# Replacements in a Minibinder Against an EAL Domain-Containing Protein from Klebsiella pneumoniae

## Starting design

The target was an EAL domain-containing protein from Klebsiella pneumoniae, and the binder was an 88-residue minibinder. Structures and binding outcomes alike were computed from models; none has been measured, and whether any of these designs binds is unknown.

Target sequence: HSQIAFSQTYRIDKENVIFGSESLYKEHKERIIMLGLLTEAIRENQFVVYYQPKYSFINSDVAGAEALIRWYHPNYGFIPPDNFIPFAEKVDLIHSITAMVITTVFSFSQQVNSISFSINLSGKDFENSTLLNHIDKMAELYEVNPCRIIFEITESV

Starting binder sequence: MRHWPITLRVGDDAYPMALFRIRDARGRIRYKIVLASSLGLDPEEIARLIDDDDDVVEDVGPYTVVVSSSLGRALRALRRAARRRARR

A model of the two together, with the target as the first chain:
């Protein structure tokens, strides 16, 4: 019992115990692995959209929803946005993720027509000229009233 | 004309704006951003931060209006102006 537990714990701990110049090597290797995982995730639809309700102060009803990106990897499980969003921005994959979120939210808005949706965009998303065309095209396709969509623009440091 | 509500977030501050995609007299795509002057962003500072001869920053009544051929350039200037305001 303890031998098996130690062996499994040692492997996990060894993968996380890198120091000095090996720490820089591990970080580079992790970037290469993450790039592959992100590219595959986009191709194989591993991202989903979670909706967090926003409630009205006045009548305690749901007034809107914030669309939140979530990554559920088939083998690694949930990967927190803070672990992949900054990297996706750095390697210019963020716009593919954002485009999927926009399409998903615009499609979903047809099913729930009484609330507004907040969609988070990075500053780099607006540097992609094709994203604005995608937004307009999806708004026409799904007959989205722009007043129901609020783009929240944040900048990662 | 169609516009998109956007909110630019800088730290704990929020700057609601309206984004219009328009065509000029020559048919070229321009981005027009409209925000309330009461939000406290200085139009002269925004214009200086844009630093582009074709972009326009002006007050129109209670609103500040930014017109640019590049949405990214306009938003970067607005964000930088908001950051400078937050430091004060």
């Amino acid at each position: 019992h303890s031998q098996i537990a130690f062996s499994q714990t040692y492997r996990i701990d060894k993968e996380n115990v890198i120091f000095g110049s090996e720490s820089l090597y591990k970080e580079h290797k992790e970037r290469i692995i993450m790039l592959g995982l992100l590219t595959e995730a986009i191709r194989e639809n591993q991202f989903v959209v979670y909706y967090q309700p926003k409630y009205s102060f006045i009548n305690s009803d749901v007034a809107g929803a914030e669309a939140l990106i979530r990554w559920y990897h088939p083998n690694y499980g949930f990967i927190p946005p803070d672990n992949f969003i900054p990297f996706a921005e750095k390697v210019d994959l963020i716009h593919s993720i954002t485009a999927m979120v926009i399409t998903t939210v615009f499609s979903f808005s047809q099913q729930v027509n009484s609330i507004s949706f907040s969609i988070n965009l990075s500053g780099k998303d607006f540097e992609n000229s094709t994203l604005l065309n995608h937004i307009d095209k999806m708004a026409e396709l799904y007959e989205v009233n722009p007043c129901r969509i609020i783009f929240e623009i944040t900048e990662s440091v | 004309m169609r516009h998109w509500p956007i909110t630019l977030r800088v730290g704990d501050d929020a700057y609601p704006m309206a984004l219009f995609r328009i065509r000029d007299a020559r048919g070229r795509i321009r981005y027009k951003i409209v925000l309330a002057s009461s939000l406290g962003l200085d139009p002269e500072e925004i214009a200086r931060l844009i630093d582009d001869d074709d972009d326009v920053v002006e007050d129109v009544g209670p609103y500040t209006v930014v017109v640019s051929s590049s949405l990214g350039r306009a938003l970067r200037a607005l964000r930088r102006a908001a950051r400078r305001r937050a430091r004060r």

In the modelled complex, the binder's first strand lay along the target strand Ile149 to Glu155. The backbones of binder Pro5, Thr7 and Arg9 hydrogen-bonded with target Phe151 and Ile153. Binder Trp4 sat among target Phe106, Ile135, Ala139, Pro146, Ile149 and Phe151, while Ile6 and Leu8 covered Phe151 and Ile153. Charged contacts framed this greasy center: binder Arg9 paired with target Glu152, Arg21 with Asp136, and Arg76 with Glu127. From the binder's second helix, Leu71 and Leu75 reached target Phe126, with Leu71 also meeting Leu132 and Leu75 meeting Ile153. This design was the first baseline, and each mutant was compared with the best design so far.

## 1. H3Y + T7I

The H3Y + T7I mutant was predicted to bind better than the baseline and replaced it. Binder residue 3, in the leading loop, grazed target Pro146 both as His and as Tyr. Residue 7, in the first strand, kept its backbone hydrogen bonds with target Phe151 and Ile153, and the new Ile side chain also packed against Ile150. A larger hydrophobic side chain probably suited that neighbor better than Thr, although the two replacements were not tested apart. Elsewhere, Arg76 lost its salt bridge with target Glu127.

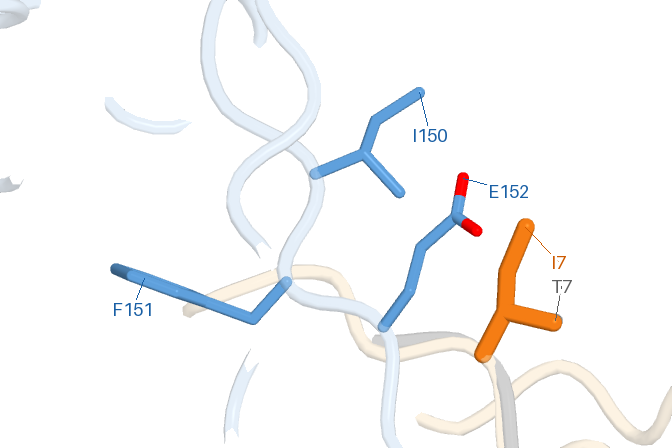
Close-up of T7I, with the old side chain in gray, the new one in orange and the target's Ile150, Phe151 and Glu152 in blue. In every panel, a dashed line is a polar contact in that particular model; some don't hold up in repeat predictions, and the text doesn't count them.

## 2. W4R + I6Y

The W4R + I6Y mutant fell far behind in the prediction, and the baseline stayed. Both positions lie in the binder's first strand. Trp4 had filled the pocket lined by target Phe106, Ile135, Ala139, Pro146, Ile149 and Phe151, with a hydrogen bond to Asp136; Ile6 had packed against Phe126, Phe151 and Ile153. The model could not place the mutant reliably, so its new contacts cannot be read. A likely factor was the charge that Arg4 brought to a mostly hydrophobic pocket, but the share of I6Y is unknown.

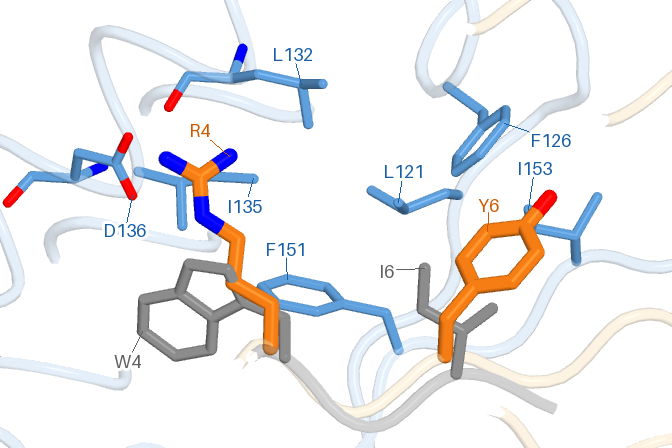
Close-up of W4R and I6Y, the mutant laid onto the earlier design's pose, with target Leu121, Phe126, Leu132, Ile135, Asp136, Phe151 and Ile153.

## 3. R2P + L8V + V60D

Replacing Arg2, Leu8 and Val60 together was predicted to diminish binding, so the baseline was kept. In the loop, Arg2 had packed against target Pro146, which Pro2 only skimmed. In the first strand, Val8 still met target Ile153 but lost Glu155, perhaps because its side chain is shorter than that of Leu. Residue 60 touched nothing on the target before or after. Two salt bridges appeared, from binder Arg76 to Glu127 and Arg83 to Glu155, yet Trp4 lost its hydrogen bond to Asp136 and Ile6 its contact with Phe126.

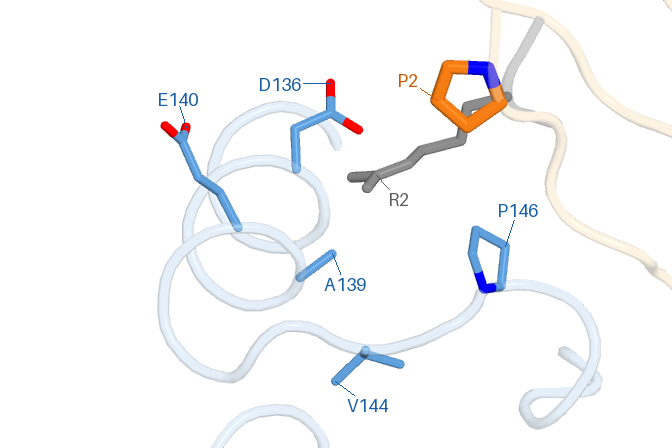
Close-up of R2P, with target Asp136, Ala139, Glu140, Val144 and Pro146.

## 4. W4Y + L19R

The W4Y + L19R mutant was predicted to bind far worse, leaving the baseline in place. Trp4 had occupied the same hydrophobic pocket as before, and Leu19, in the second strand, had packed against target Leu132. Again no trustworthy placement emerged, so the replacements' contacts are unknown. Tyr is aromatic but smaller than Trp, and Arg19 set a charge opposite a hydrophobic Leu; either may have contributed, and the mutant does not separate them.

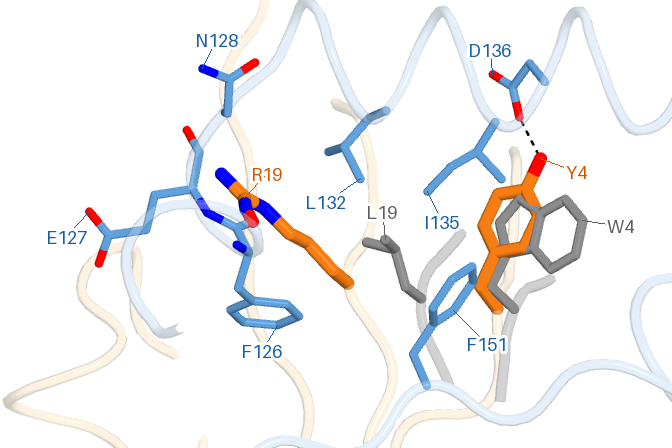
Close-up of W4Y and L19R, with target Phe126, Glu127, Asn128, Leu132, Ile135, Asp136 and Phe151.

## 5. R2M + R79N

With R2M + R79N, binding was predicted to diminish greatly, and the baseline was unchanged. Met2 still packed against target Pro146, much as Arg2 had. On the second helix, Arg79 had both packed against target Glu155 and formed a salt bridge with it, whereas Asn79 made no lasting contact. Asn is neutral and shorter, so the loss of that charge pairing is the likelier reason. Binder Leu75 also lost target Phe126, and Leu71 lost Leu132.

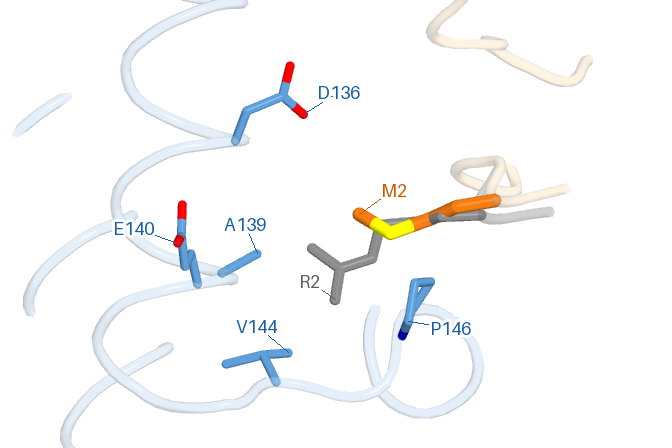
Close-up of R2M, with target Asp136, Ala139, Glu140, Val144 and Pro146.

## 6. R2E + I7E + L8Y

The triple mutant R2E + I7E + L8Y came out far behind in the prediction; the baseline stood. Glu2 hardly met target Pro146. Glu7 kept the backbone hydrogen bonds with target Phe151 and Ile153 but lost the packing against Ile150 and sat close to Glu152. Tyr8 held the old contacts with Ile153 and Glu155 and added a hydrogen bond to Glu155. Repulsion between the like charges of binder Glu7 and target Glu152 is a plausible reason, though no replacement was isolated.

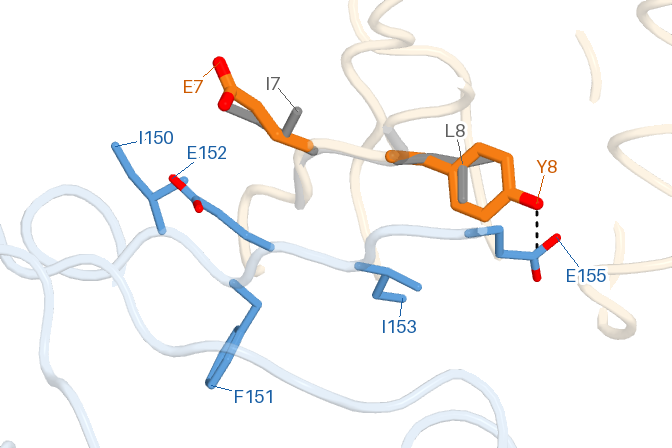
Close-up of I7E and L8Y, with target Ile150, Phe151, Glu152, Ile153 and Glu155.

## 7. I6S + L75T + R79E

The I6S + L75T + R79E mutant was predicted to bind far worse than the baseline, which remained. In the first strand, Ser6 kept target Phe151 but lost Phe126 and Ile153. On the second helix, Thr75 lost the contacts Leu75 had made with Phe126 and Glu127, and Glu79 lost Arg79's packing and salt bridge with Glu155. The replacements gave up hydrophobic surface and a favorable charge pairing together, which probably explains the size of the drop without ranking the three.

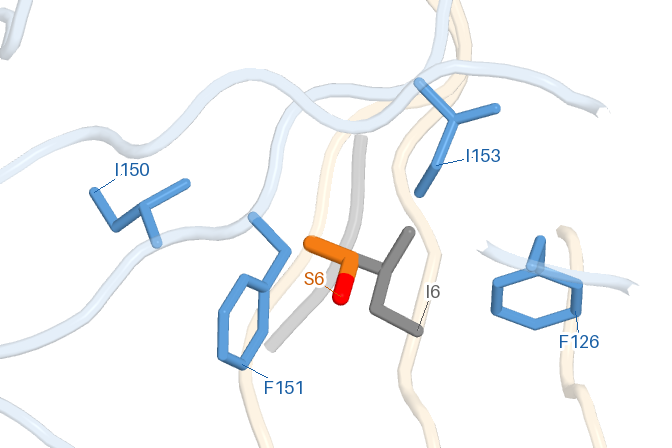
Close-up of I6S, with target Phe126, Ile150, Phe151 and Ile153.

## 8. A36P + V56D

The A36P + V56D mutant came out behind in the prediction, and the baseline was retained. Residue 36 is in the binder's third strand and residue 56 in its fourth, and neither touched the target before or after. Elsewhere, binder Arg83 gained a salt bridge with target Glu155, while Ile6 lost Phe126 and Leu71 lost Glu127. These distant shifts do not clearly explain the result.

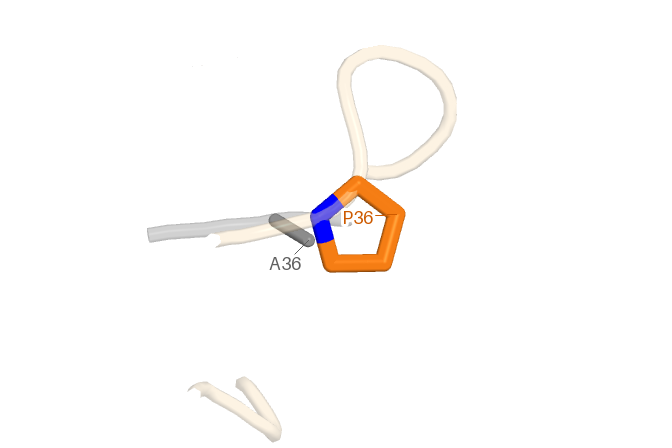
Close-up of A36P, where no target residue is close enough to be drawn.

## 9. L19M + Y31W

The L19M + Y31W mutant was predicted to bind worse, so the baseline carried on. Met19, in the second strand, kept target Leu132 and added Phe126. Trp31, in the third strand, kept Leu132, added packing against Asp136 and formed a hydrogen bond to Asn133. Meanwhile binder Arg21 lost its own hydrogen bond to Asn133, and Ile6 lost Phe126. The larger Trp may have disturbed its surroundings, but the local contacts had grown, and they do not account for the outcome.

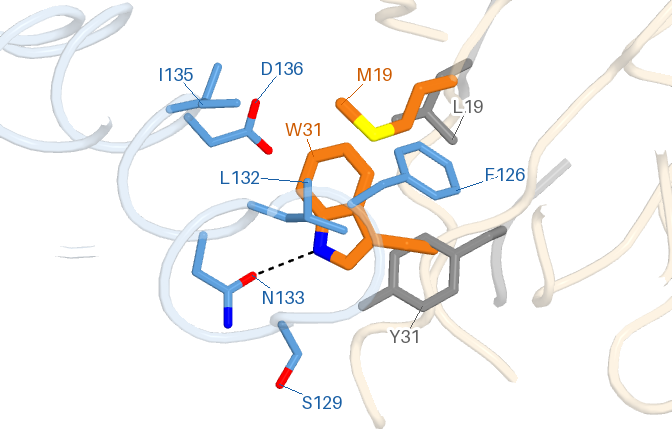
Close-up of Y31W and L19M, with target Phe126, Ser129, Leu132, Asn133, Ile135 and Asp136.

## 10. R2F + I7F

Introducing Phe at both positions 2 and 7 was predicted to diminish binding strongly, and the baseline did not change. Arg2 had packed against target Pro146; Ile7 had packed against Ile150 while its backbone bonded with Phe151 and Ile153. The mutant had no dependable modelled placement. Phe is hydrophobic like Ile but bulkier, so a poor fit at position 7 is possible, though the contacts cannot confirm it.

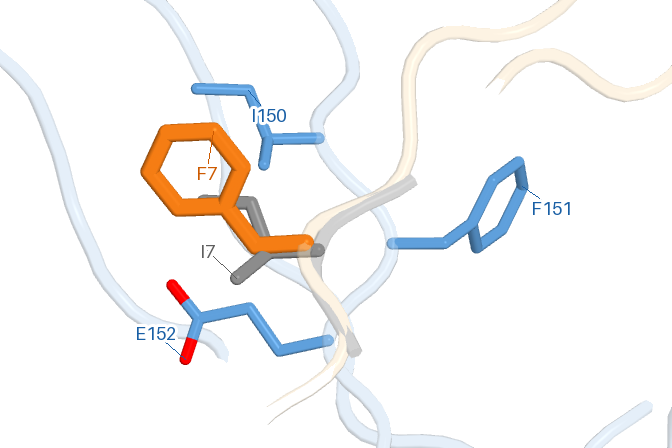
Close-up of I7F, with target Ile150, Phe151 and Glu152.

## 11. R9F + R21K

The R9F + R21K mutant was predicted to bind far worse, and the baseline held. At the end of the first strand, Phe9 kept the backbone hydrogen bonds with target Ile153 and Glu155 and packed against Glu152 and Thr154, but Arg9's salt bridge with Glu152 was gone. In the second strand, Lys21 kept the salt bridge with Asp136 and lost the hydrogen bond to Asn133. Phe cannot balance the charge of Glu152, a likely contributor, although R21K came with it.

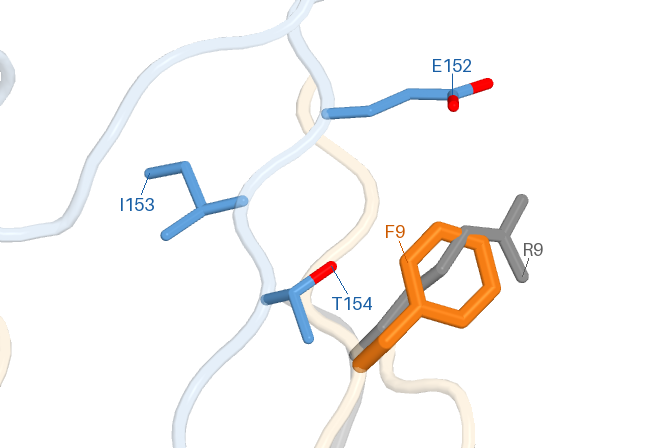
Close-up of R9F, with target Glu152, Ile153 and Thr154.

## 12. Y3F + R21A

The Y3F + R21A mutant fell far behind in the prediction, and the baseline was kept. Tyr3 had made only marginal contact with target Pro146, whereas Arg21 had hydrogen-bonded to Asn133 and formed a salt bridge with Asp136. The model gave no reliable arrangement for the mutant. Ala21 has no polar or charged group to replace those interactions, which probably mattered, but Y3F was not tested alone.

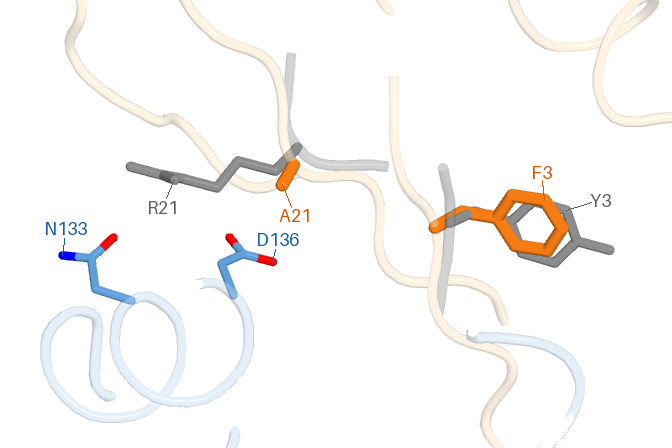
Close-up of R21A and Y3F, with target Asn133 and Asp136.

## 13. V10F + L71F

The V10F + L71F mutant was predicted to bind far worse, and the baseline remained. In the first strand, Phe10 packed against target Glu155, Ser156 and Val157, where Val10 had only brushed Glu155. On the second helix, Phe71 kept Phe126, gained Gly123, Ile153 and Glu155, and lost Ser129 and Leu132; its backbone also hydrogen-bonded to Glu127. Trp4 and Arg21 lost their hydrogen bonds to Asp136 and Asn133. The bulkier side chains may have shifted the binder, but the added contacts leave the size of the drop unexplained.

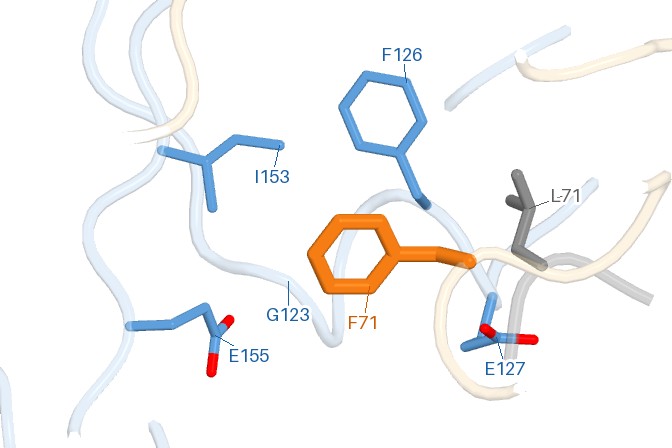
Close-up of L71F, the old binder laid onto the new pose, with target Gly123, Phe126, Glu127, Ile153 and Glu155.

## 14. P5N + I46L

The P5N + I46L mutant was predicted to boost binding and became the new baseline. In the first strand, Pro5 had packed against target Pro146. The Asn5 side chain instead hydrogen-bonded to the backbone of Pro146 and packed against Ile150, and the residue's backbone hydrogen bond with Phe151 persisted. Residue 46, in the first helix, touched no target residue in either form. The polar side chain of Asn can form a hydrogen bond that Pro's cannot, a plausible source of the gain, though I46L was not separated from it.

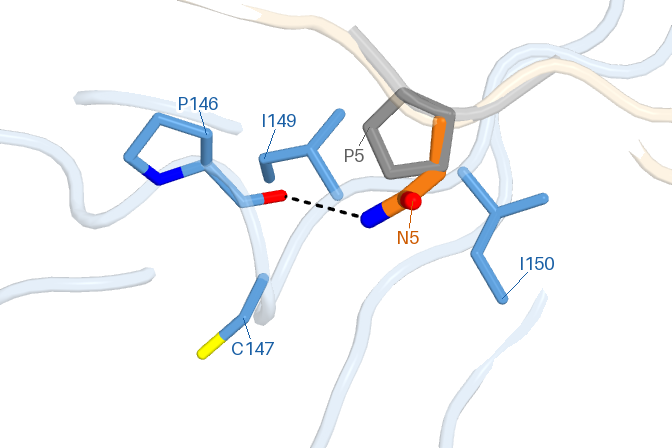
Close-up of P5N, with target Pro146, Cys147, Ile149 and Ile150.

## 15. I7L + L8F + Y31T

The I7L + L8F + Y31T mutant came out behind the new baseline in the prediction and was not carried forward. Leu7 kept its backbone hydrogen bonds with target Phe151 and Ile153, but its side chain packed against Glu152 instead of Ile150. Phe8 kept Ile153 and added Glu155. Thr31 scarcely reached Leu132, which Tyr31 had covered. The loss of hydrophobic contact at positions 7 and 31 may have outweighed the gain at 8.

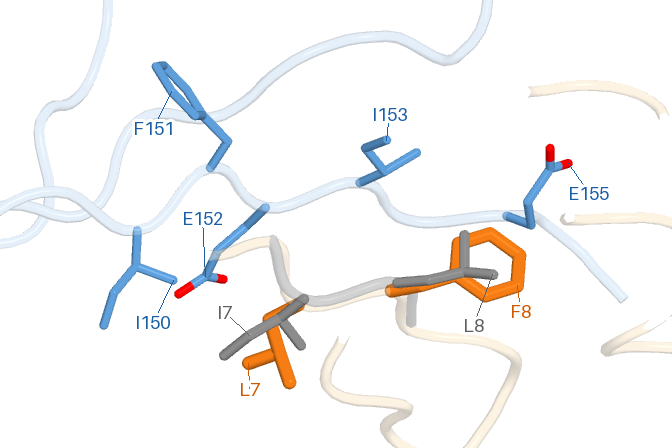
Close-up of I7L and L8F, with target Ile150, Phe151, Glu152, Ile153 and Glu155.

## 16. Y3W + R9L

The Y3W + R9L mutant was predicted to bind worse, and the baseline stayed. Trp3 touched target Pro146 as lightly as Tyr3 had and lost a faint contact with Cys147. Leu9 kept the backbone hydrogen bonds with Ile153 and Glu155 but not the salt bridge with Glu152. Leu is uncharged, so the lost pairing is the likelier cause, consistent with the R9F mutant, where that bridge also vanished.

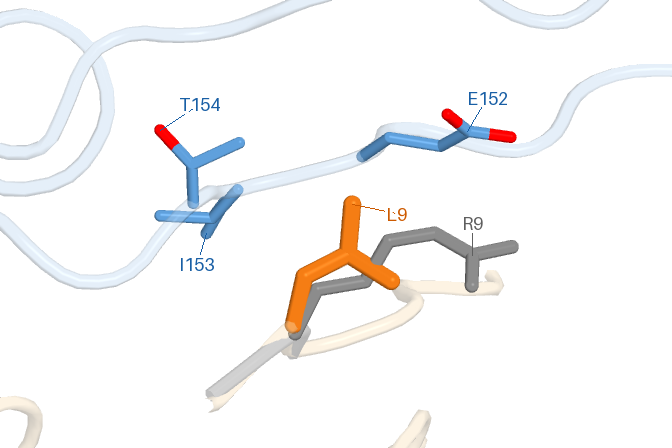
Close-up of R9L, with target Glu152, Ile153 and Thr154.

## 17. A36P + V56E + L75F

The A36P + V56E + L75F mutant came out ahead in the prediction and became the baseline. Residues 36 and 56 again lay away from the target. On the second helix, Phe75 kept the contact with target Phe126 and added Ile153, and binder Leu19 now packed against Phe126 and Leu132. The larger aromatic side chain probably helped by covering more hydrophobic surface. The effects of A36P and V56E cannot be separated from it.

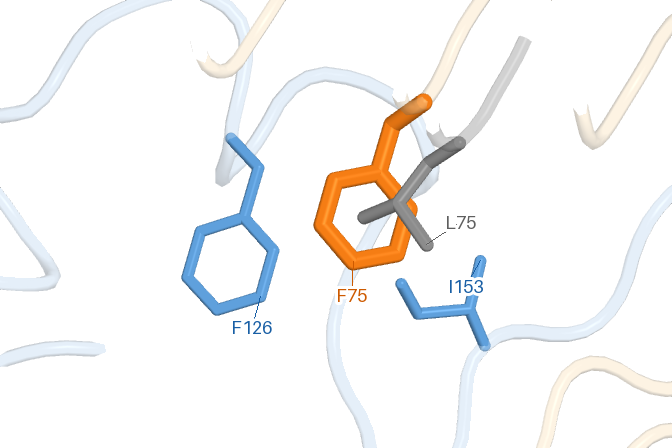
Close-up of L75F, with target Phe126 and Ile153.

## 18. N5E + V10I

The N5E + V10I mutant was predicted to bind about as well as the baseline, which was left unchanged. Glu5 kept its packing against target Ile150 and its backbone hydrogen bond with Phe151 but lost the side-chain hydrogen bond to the Pro146 backbone. Ile10 kept Val10's contacts with Glu155 and Val157. A new backbone hydrogen bond between binder Gly11 and target Glu155 may have offset the loss.

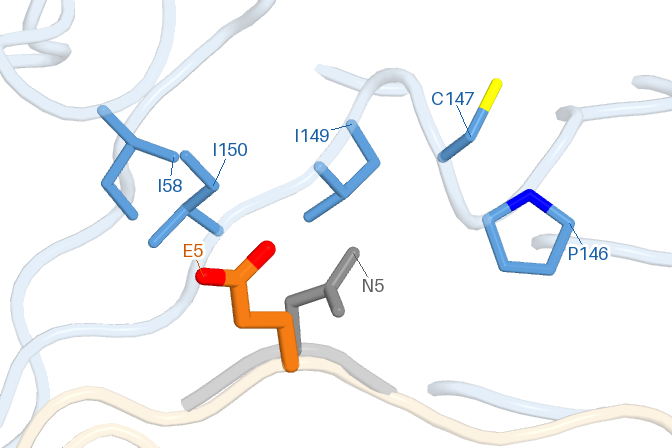
Close-up of N5E, with target Ile58, Pro146, Cys147, Ile149 and Ile150.

## Final design

The best design overall was the A36P + V56E + L75F mutant, which also carried H3Y, T7I, P5N and I46L. It was predicted to bind far better than the starting design.

Final binder sequence: MRYWNIILRVGDDAYPMALFRIRDARGRIRYKIVLPSSLGLDPEELARLIDDDDDEVEDVGPYTVVVSSSLGRAFRALRRAARRRARR

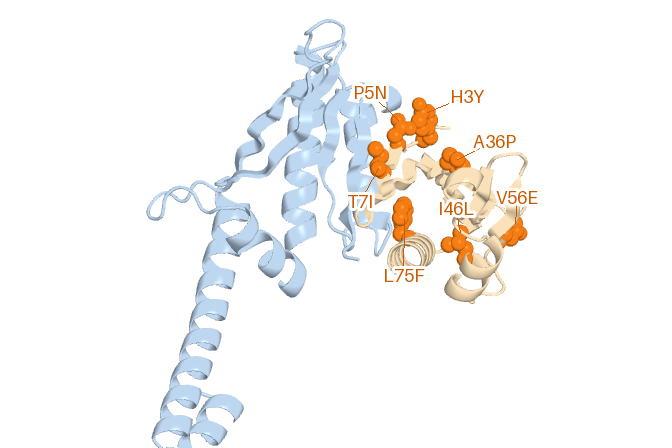
The whole final complex, with the target in pale blue, the binder in pale orange and the side chains that differ from the start as orange spheres.

## What this target favors in a binder

The predictions favored a first strand that pairs with target Ile149 to Glu155 and carries suitable side chains. Backbone pairing alone was not enough, since several mutants kept it and still fell behind. Trp at position 4 suited the hydrophobic pocket around Ile135 and Phe151; Arg and Tyr there both appeared in mutants with no reliable placement. Ile at 7 was favored over Thr, while Glu, Phe and Leu came out behind, always in company. Leu at 8 was retained over Val, Tyr and Phe with the same caveat. At 5, Asn belonged to an improved mutant, and Glu was roughly equal alongside V10I.

On the second helix, position 75 called for a hydrophobic side chain facing Phe126 and Ile153, with Phe in the best design and Thr in a much weaker one. Leu71 was retained over Phe, although the contacts did not explain why. Nearer target Leu132, Leu19 and Tyr31 outlasted their tested replacements.

The target's acidic residues favored Arg at 9, 21 and 79, facing Glu152, Asp136 and Glu155. Every mutant that replaced one of these was predicted to bind worse, though never through that change alone. The predictions advise against losing these positive charges, placing an acidic side chain beside Glu152, or putting small polar residues where the binder meets Phe126. Positions away from the interface also deserve caution: A36P appeared in both a weaker and a stronger mutant, so its own effect remains open.